The target is a DUF1905 domain-containing protein from Microbacteriaceae.

Target sequence: MRIEFESVVTRWEKRVDDWFFATMPGEISVELRELPAPPRGFGSLRVQARIGASIWNTSIFFDGAAFVLPLKKAIRTAQDISEGDIVLVDLDVLDL

Starting minibinder sequence: SLIEELERLLRRMIREFRADERELARVQRQLAPARRRFARAEAEGDEEEAAELEAEVAELEDDVNELLIELEFMGKFIANKQRRIARAKRAQ

Predicted structure:
């Protein structure tokens, strides 16, 4: 299943480390959460993510309202991503 | 029963959480020596080795951060599931 969305890059406020993420829109997140998931059980899904020319495998996590995609430092550096930037995210959900 | 199914899921979630804690500890044990080797390569002026070690340190730091994020969300789910089981048992 492939999902594409735009998101504002935000900092994870509960940590002092540089944790940044892109949030999937809430309506898409709820629909995705309702699909059958593997027994891993954490409300997380394995994805292949793409932003620009960068492609990587990671997990997205449901925060209670939406799925969030953590943005690794290597990806932020390669794509020149900073807090507040708008990114176009393309996900291929692998667990489905 | 519903409680038994929730308890089975909770045990699996705790096992996976513990596995990730062990992996975090393993990566952290690699990170400290890598940082020391990087500092030594810089002090010795070995620019090629310093660049290789800098990349290794960065990769290990990304691995630590990914595990910390995963453990944060796992912990929230485990705590929520524990509360659900406690409520279900009180309602029996």
């Amino acid at each position: 299943m492939r999902i594409e969305f735009e998101s504002v890059v935000t900092r994870w406020e509960k940590r002092v480390d540089d944790w940044f993420f892109a949030t999937m829109p809430g309506e898409i997140s709820v629909e995705l959460r309702e699909l059958p998931a593997p027994p891993r059980g954490f409300g997380s899904l394995r994805v292949q993510a793409r932003i620009g020319a960068s492609i990587w495998n990671t997990s997205i996590f449901f925060d209670g309202a939406a799925f969030v995609l953590p943005l690794k430092k290597a990806i932020r550096t390669a794509q020149d991503i900073s807090e507040g930037d708008i990114v176009l995210v393309d996900l291929d959900v692998l667990d489905l | 029963s519903l409680i038994e199914e929730l308890e089975r899921l909770l045990r699996r979630m705790i096992r996976e959480f513990r596995a990730d804690e062990r992996e975090l500890a393993r990566v952290q044990r690699q990170l400290a020596p890598a940082r020391r080797r990087f500092a030594r390569a810089e002090a010795e002026g070995d620019e090629e080795e310093a660049a290789e070690l800098e990349a290794e340190v960065a990769e290990l730091e990304d691995d630590v951060n990914e595990l910390l994020i995963e453990l944060e969300f796992m912990g929230k789910f485990i705590a929520n599931k524990q509360r659900r089981i406690a409520r279900a048992k009180r309602a029996q």

Nothing here is measured; all structures and effects on binding are computed predictions.

The first variant changes the binder by M74H. Met74, on the second helix, rests against target Phe42. What follows for predicted binding is a large enhancement. His74 keeps that contact, adds packing on target Phe61 and forms a hydrogen bond to target Ser44, while binder Leu9 comes to touch target Gly41. The imidazole probably suits this spot because it offers both a flat face for aromatic neighbors and a nitrogen for the serine hydroxyl. This variant becomes the parent.

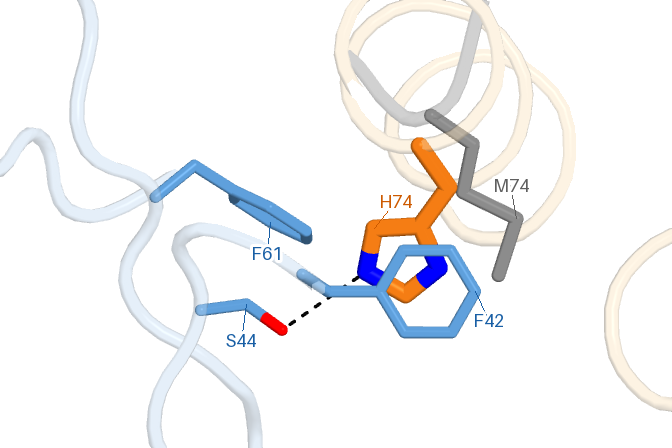
M74H beside target Phe42, Ser44 and Phe61, with the old side chain gray, the new one orange and target residues blue. The close-ups each come from a single predicted structure, whose polar contacts are dashed; the description keeps to bonds found in a majority of the models.

The next variant combines N65R and F77L. Binder Asn65 lies against target Trp19, and binder Phe77 covers target Phe42 and Gly43. The pair is predicted to hurt binding badly. No reliable bound arrangement emerges, so there are no new contacts to interpret and neither substitution can be blamed alone. The parent is unchanged.

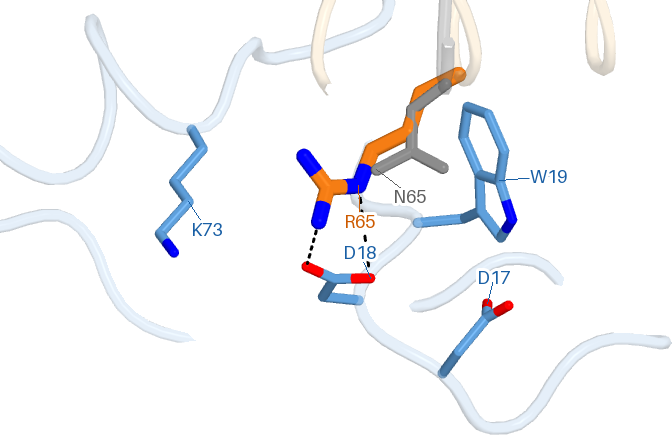
N65R with target Asp17, Asp18, Trp19 and Lys73.

L9P alters the binder's first helix, where Leu9 touches Arg40 and Gly41 in a target loop. With this substitution, the binder is expected to bind about as tightly as the parent. Pro9 makes no consistent contact, and binder Glu72 picks up packing on target Trp19. Proline usually disturbs a helix, so its tolerance suggests that this position contributes little. Leu9 stays.

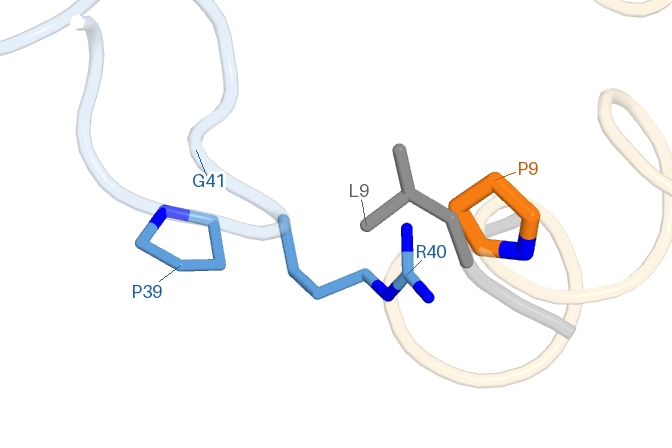
L9P with target Pro39, Arg40 and Gly41.

E66W and F73S are made together. Binder Glu66 forms a salt bridge with target Lys72, and binder Phe73 sits among target Trp12, Phe61 and Asp63. The computed effect on binding is strongly unfavorable. Trp66 trades the salt bridge for packing on target Pro70 and Lys72, while Ser73 only grazes Phe61. Binder Leu68 and Ile69 also lose contacts. Removing either the charge pair or the large ring could be costly, and neither substitution is kept.

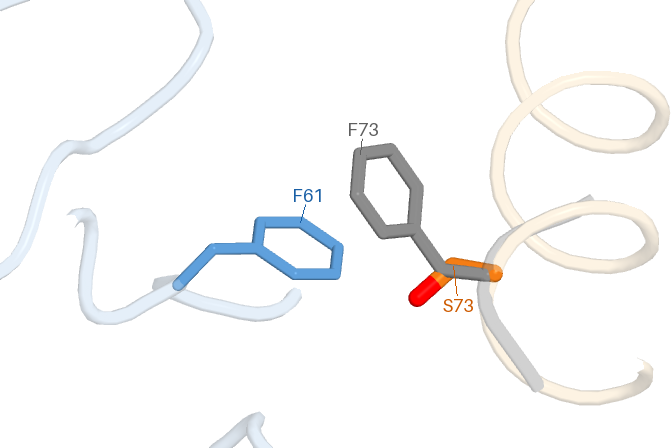
F73S near target Phe61, with the parent laid onto the variant's pose.

K81L replaces a binder lysine that only brushes target Gly41. In the prediction, it seems to hurt binding. Leu81 finds no lasting partner, and binder His74 loses both its hydrogen bond to target Ser44 and its packing on target Phe61. The cost may therefore be indirect, although the contacts do not show how it reaches the histidine. The parent keeps Lys81.

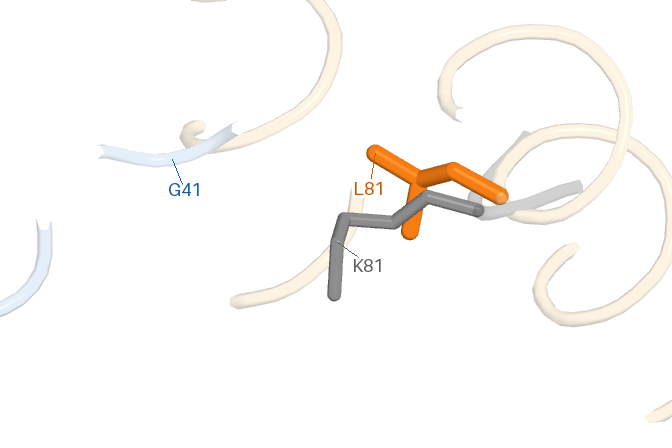
K81L with target Gly41.

Another variant pairs F73H, at the binder ring that meets target Trp12, Phe61 and Asp63, with K81T, at the lysine skimming target Gly41. In this binder, the two sharply reduce predicted binding. The modelled complex is too uncertain to supply contacts. Histidine may be too polar for the surroundings of Phe73, but its effect cannot be separated from that of the threonine. Both are set aside.

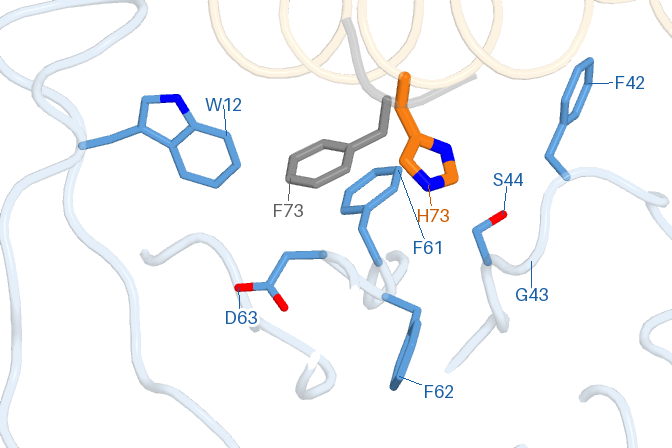
F73H with target residues including Trp12, Phe42, Phe61 and Asp63.

The binder is next changed by D62E and I69L. Its Asp62 lies against target Lys72 and Lys73 and hydrogen bonds to the target backbone at Lys73 and Ala74. Its Ile69 nestles among target Trp19, Phe21, Phe61 and Pro70. What follows is a severe impairment of predicted binding, with no dependable placement on the target. Both substitutions preserve chemical character, which suggests that reach or branching matters at one or both sites. The parent stands.

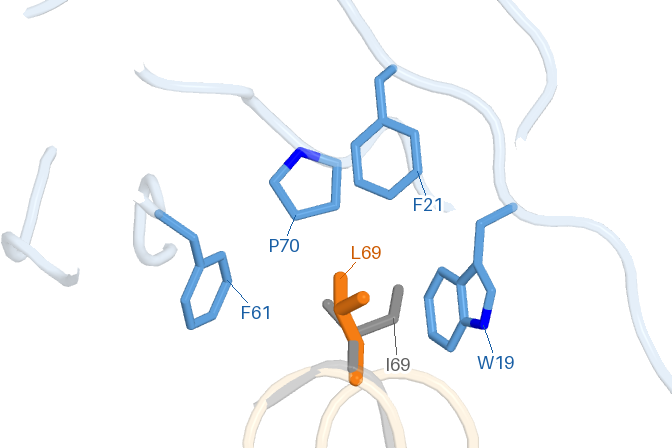
I69L with target Trp19, Phe21, Phe61 and Pro70.

M13V and F73V put a valine on each of two binder helices. Met13 touches target Gly41 and Phe42, while Phe73 touches target Trp12, Phe61 and Asp63. The pair hurts modelled binding greatly and yields no trustworthy pose. Valine is short and favors helices less than either original residue, so lost reach or a less stable helix could contribute at either position. Neither is carried forward.

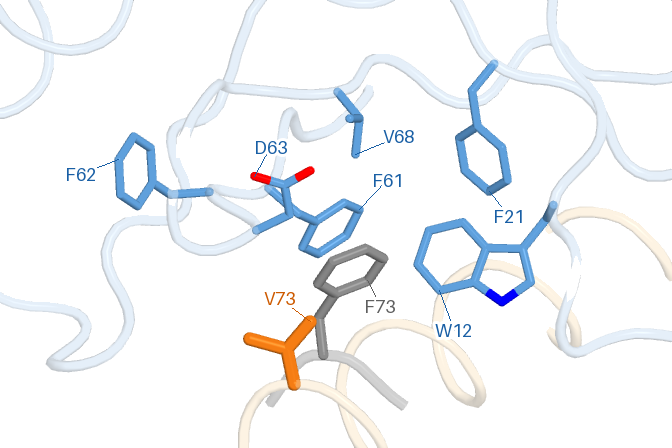
F73V with target residues including Trp12, Phe21, Phe61 and Val68.

L68E and E72Y lie one helical turn apart. Binder Leu68 leans on target Trp19, and binder Glu72 touches target Trp12 and forms a salt bridge with target Lys14. With both substitutions, the binder is expected to bind more tightly. Glu68 still meets Trp19, and Tyr72 spans both tryptophans. On the first helix, binder Arg12 gains target Arg40, while Leu9 and Met13 release target Gly41. Aromatic packing plausibly outweighs the lost salt bridge, though neither substitution is tested alone. This variant becomes the parent.

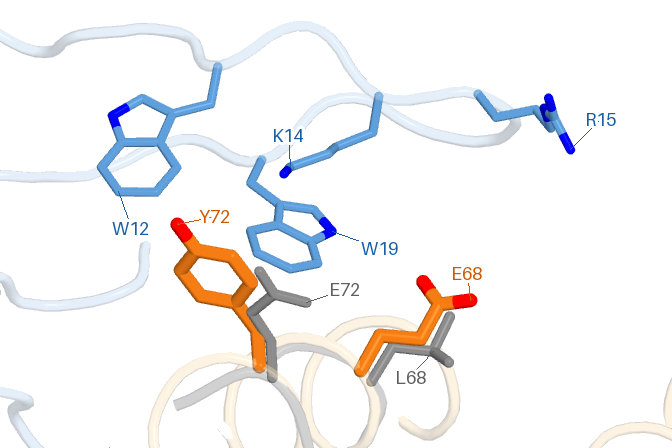
E72Y and L68E with target Trp12, Lys14, Arg15 and Trp19.

N80K changes a binder asparagine that has no regular contact with the target. Its predicted effect on binding is essentially null. Lys80 comes near the similarly charged target Arg33, but two flexible side chains at the edge of an interface can probably avoid much repulsion. Asn80 is retained.

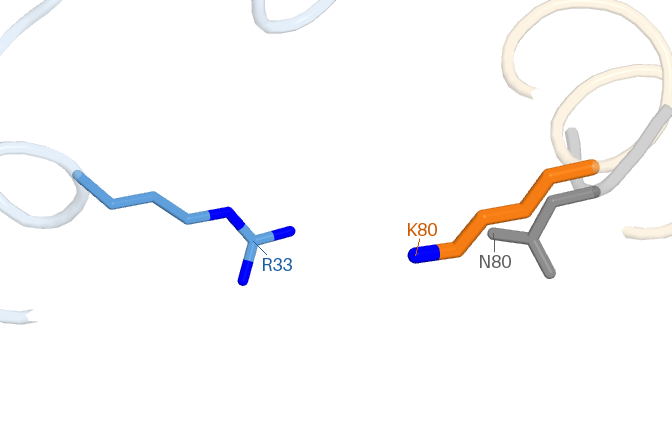
N80K with target Arg33.

E16Q and F73L come next. In the current parent, Glu16 forms a salt bridge with target Arg40, and Phe73 contacts target Trp12, Phe21, Phe61, Asp63 and Val68. The combination seems to hurt predicted binding a great deal. The binder shifts, Gln16 rests on target Gly41 without the salt bridge, and Leu73 no longer reaches Phe21 or Val68. Binder Asp62 gains a salt bridge to target Lys72 but loses its hold on target Lys73. An underfilled pocket is a plausible cause, though this variant cannot exclude the lost charge. Both substitutions are dropped.

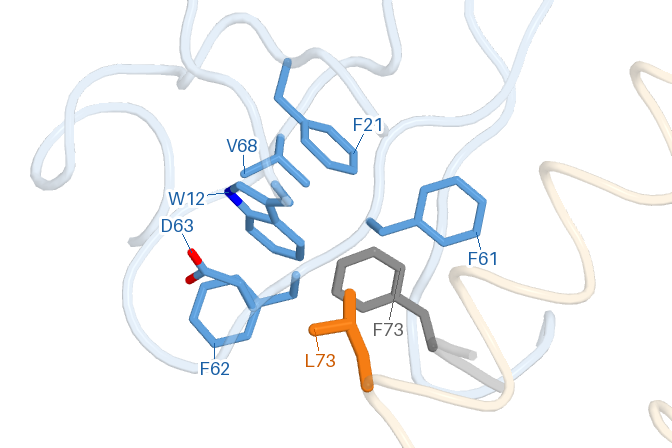
F73L with target Trp12, Phe21, Phe61, Phe62, Asp63 and Val68.

Y72F removes the hydroxyl from the binder tyrosine spanning target Trp12 and Trp19, and F77D puts an acid in place of the binder ring over target Phe42 and Gly43. Together they greatly reduce computed binding. The binder has no well-defined position on the target, so contacts cannot tell whether one substitution or the combination is responsible. The parent remains as it is.

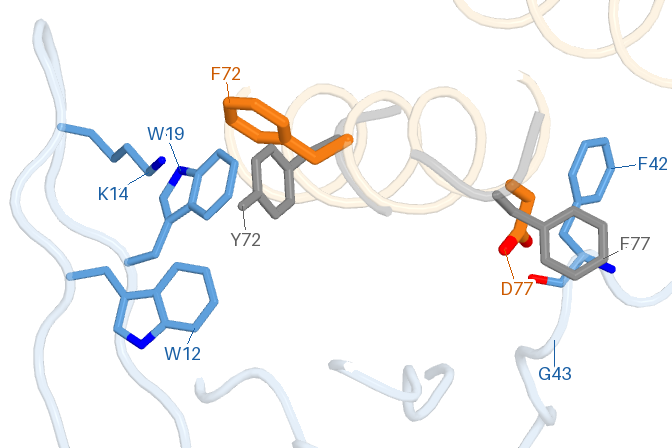
Y72F and F77D laid onto the parent's pose, with target Trp12, Lys14, Trp19, Phe42 and Gly43.

The binder is then changed by E70M and F73L. Its Glu70 lies against target Phe61, which also lines the pocket around binder Phe73. The predicted result is a large impairment. Met70 keeps the Phe61 contact, but Leu73 again misses target Phe21 and Val68, and binder Asp62 again lets go of target Lys73. The same losses with a different companion substitution suggest that leucine cannot stand in for the ring. Neither change is adopted.

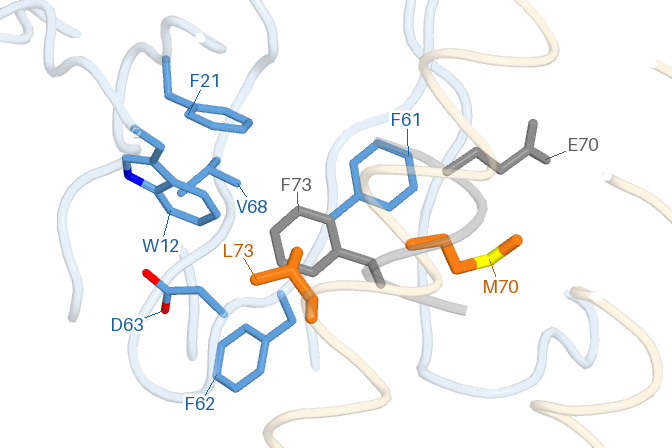
F73L and E70M with target residues including Trp12, Phe21, Phe61 and Val68.

E70T is evaluated with F77D, replacing the binder glutamate on target Phe61 and the binder phenylalanine on target Phe42 and Gly43. The pair is predicted to help binding. Thr70 still touches Phe61, while Asp77 stays against Phe42 and adds a hydrogen bond to the Gly43 backbone. Binder Leu9 and Met13 regain target Gly41, and binder Arg12 leaves target Arg40. A short carboxylate may suit the exposed backbone of this loop. Since F77D also appears in the poorly performing variant with Y72F, however, any benefit may depend on its neighbors or come from Thr70. Both substitutions enter the parent.

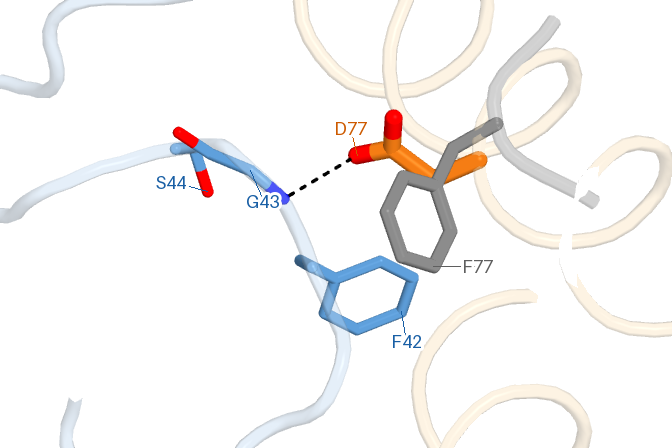
F77D with target Phe42, Gly43 and Ser44.

E16Q is now made alone, at a binder glutamate that pairs with target Arg40 and touches target Phe42. The binder is expected to bind about as tightly as before. Gln16 keeps the Phe42 contact and gives up the salt bridge, which therefore looks dispensable. Although the parent differs, this also points toward F73L as the main liability in their earlier pairing. Glu16 stays.

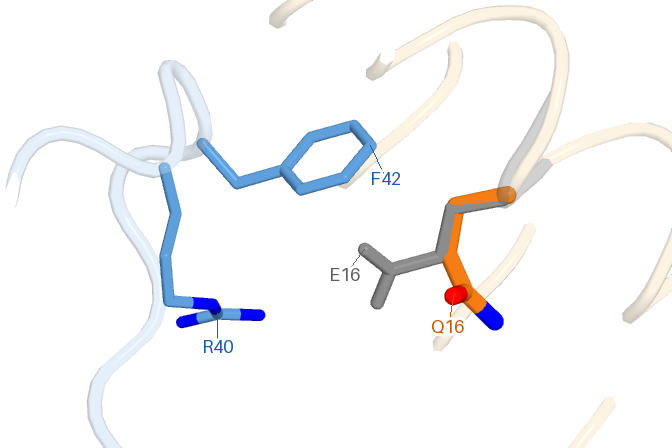
E16Q with target Arg40 and Phe42.

F73I and H74F alter adjacent binder residues. Phe73 fills the pocket of target Trp12, Phe21, Phe61, Asp63 and Val68, and His74 touches target Phe42 and Phe61 while hydrogen bonding to Ser44. The modelled effect on binding is highly unfavorable. Ile73 retains only Phe61, Phe74 retains only Phe42, and the binder moves. New salt bridges from binder Glu66 and Glu68 to target Arg46 and Lys14, respectively, do not compensate. Shape and hydrogen bonding seem to matter more here than hydrophobicity alone. The parent is kept.

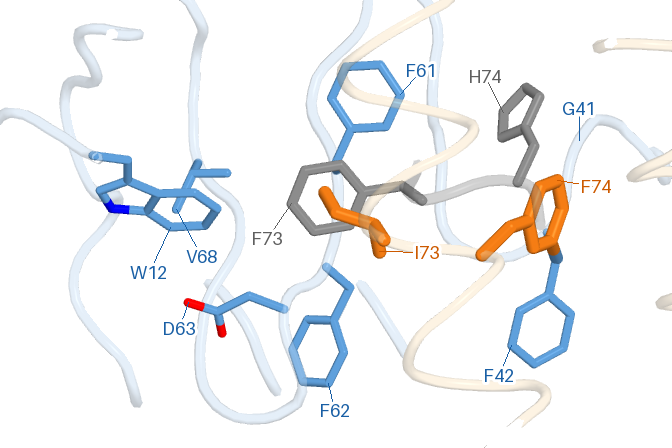
F73I and H74F with target residues including Trp12, Phe42, Phe61 and Asp63.

E16D shortens the binder side chain that meets target Arg40 and Phe42, and I69E adds charge where the binder contacts target Trp19, Phe21, Phe61 and Pro70. The pair appears to hurt predicted binding severely. In a shifted pose, Asp16 has no stable partner, Glu69 lies against target Phe42 and Phe61 with a hydrogen bond to Ser44, and binder Phe73 loses target Trp12. The cost of burying a carboxylate in a nonpolar patch is a likely reason, though it is not isolated. Neither substitution is kept.

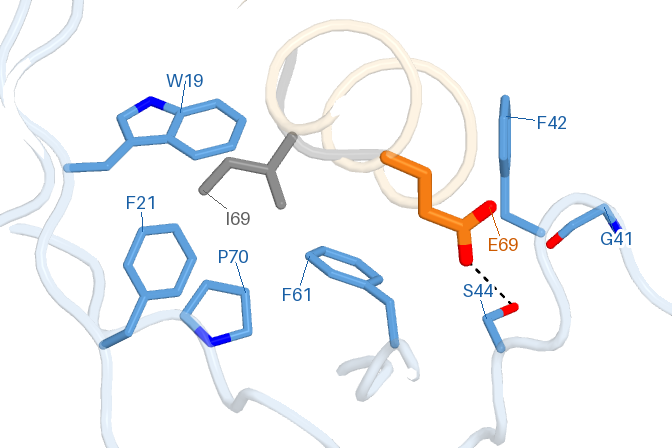
I69E with target residues including Trp19, Phe21, Phe42, Ser44 and Phe61.

The best design overall carries L68E, E70T, E72Y, M74H and F77D, and is predicted to bind far better than the starting binder.

Final sequence: SLIEELERLLRRMIREFRADERELARVQRQLAPARRRFARAEAEGDEEEAAELEAEVAELEDDVNELEITLYFHGKDIANKQRRIARAKRAQ

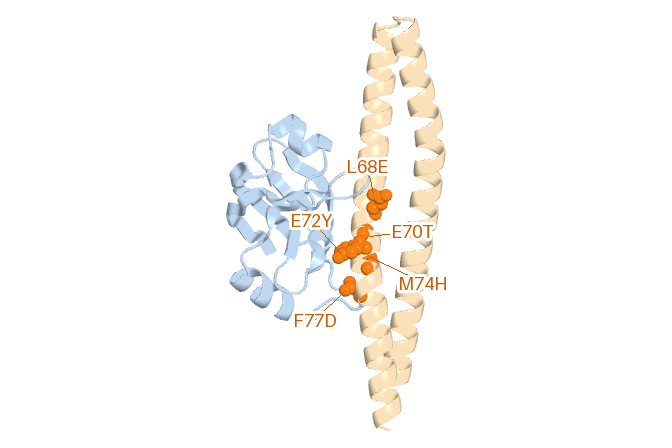
The final complex, with the target pale blue, the binder pale orange and side chains that differ from the start as orange spheres.

The predictions favor a binder whose second helix fits closely over the target's aromatic surface. The clearest preference is histidine at binder position 74, packing on target Phe42 and Phe61 and hydrogen bonding to Ser44. Beside it they favor binder Phe73, which reaches target Phe21 and Val68, and binder Ile69, in the nonpolar patch by target Trp19 and Pro70. Every variant replacing either fares far worse, though each also carries a second substitution.

Around this core, the favored binder has Tyr72 across target Trp12 and Trp19 together with Glu68, and Asp77 at the target Gly43 backbone together with Thr70; each is supported only as a pair. It also keeps the short Asp62 against the backbone of target Lys73 and Ala74, and keeps Lys81, where leucine is unfavorable despite little direct contact. Binder positions 9, 16 and 80 tolerate the single substitutions tried, without gain. The predictions argue against smaller or more polar side chains at binder position 73, charge or altered branching at 69, and giving up close aromatic packing for peripheral salt bridges.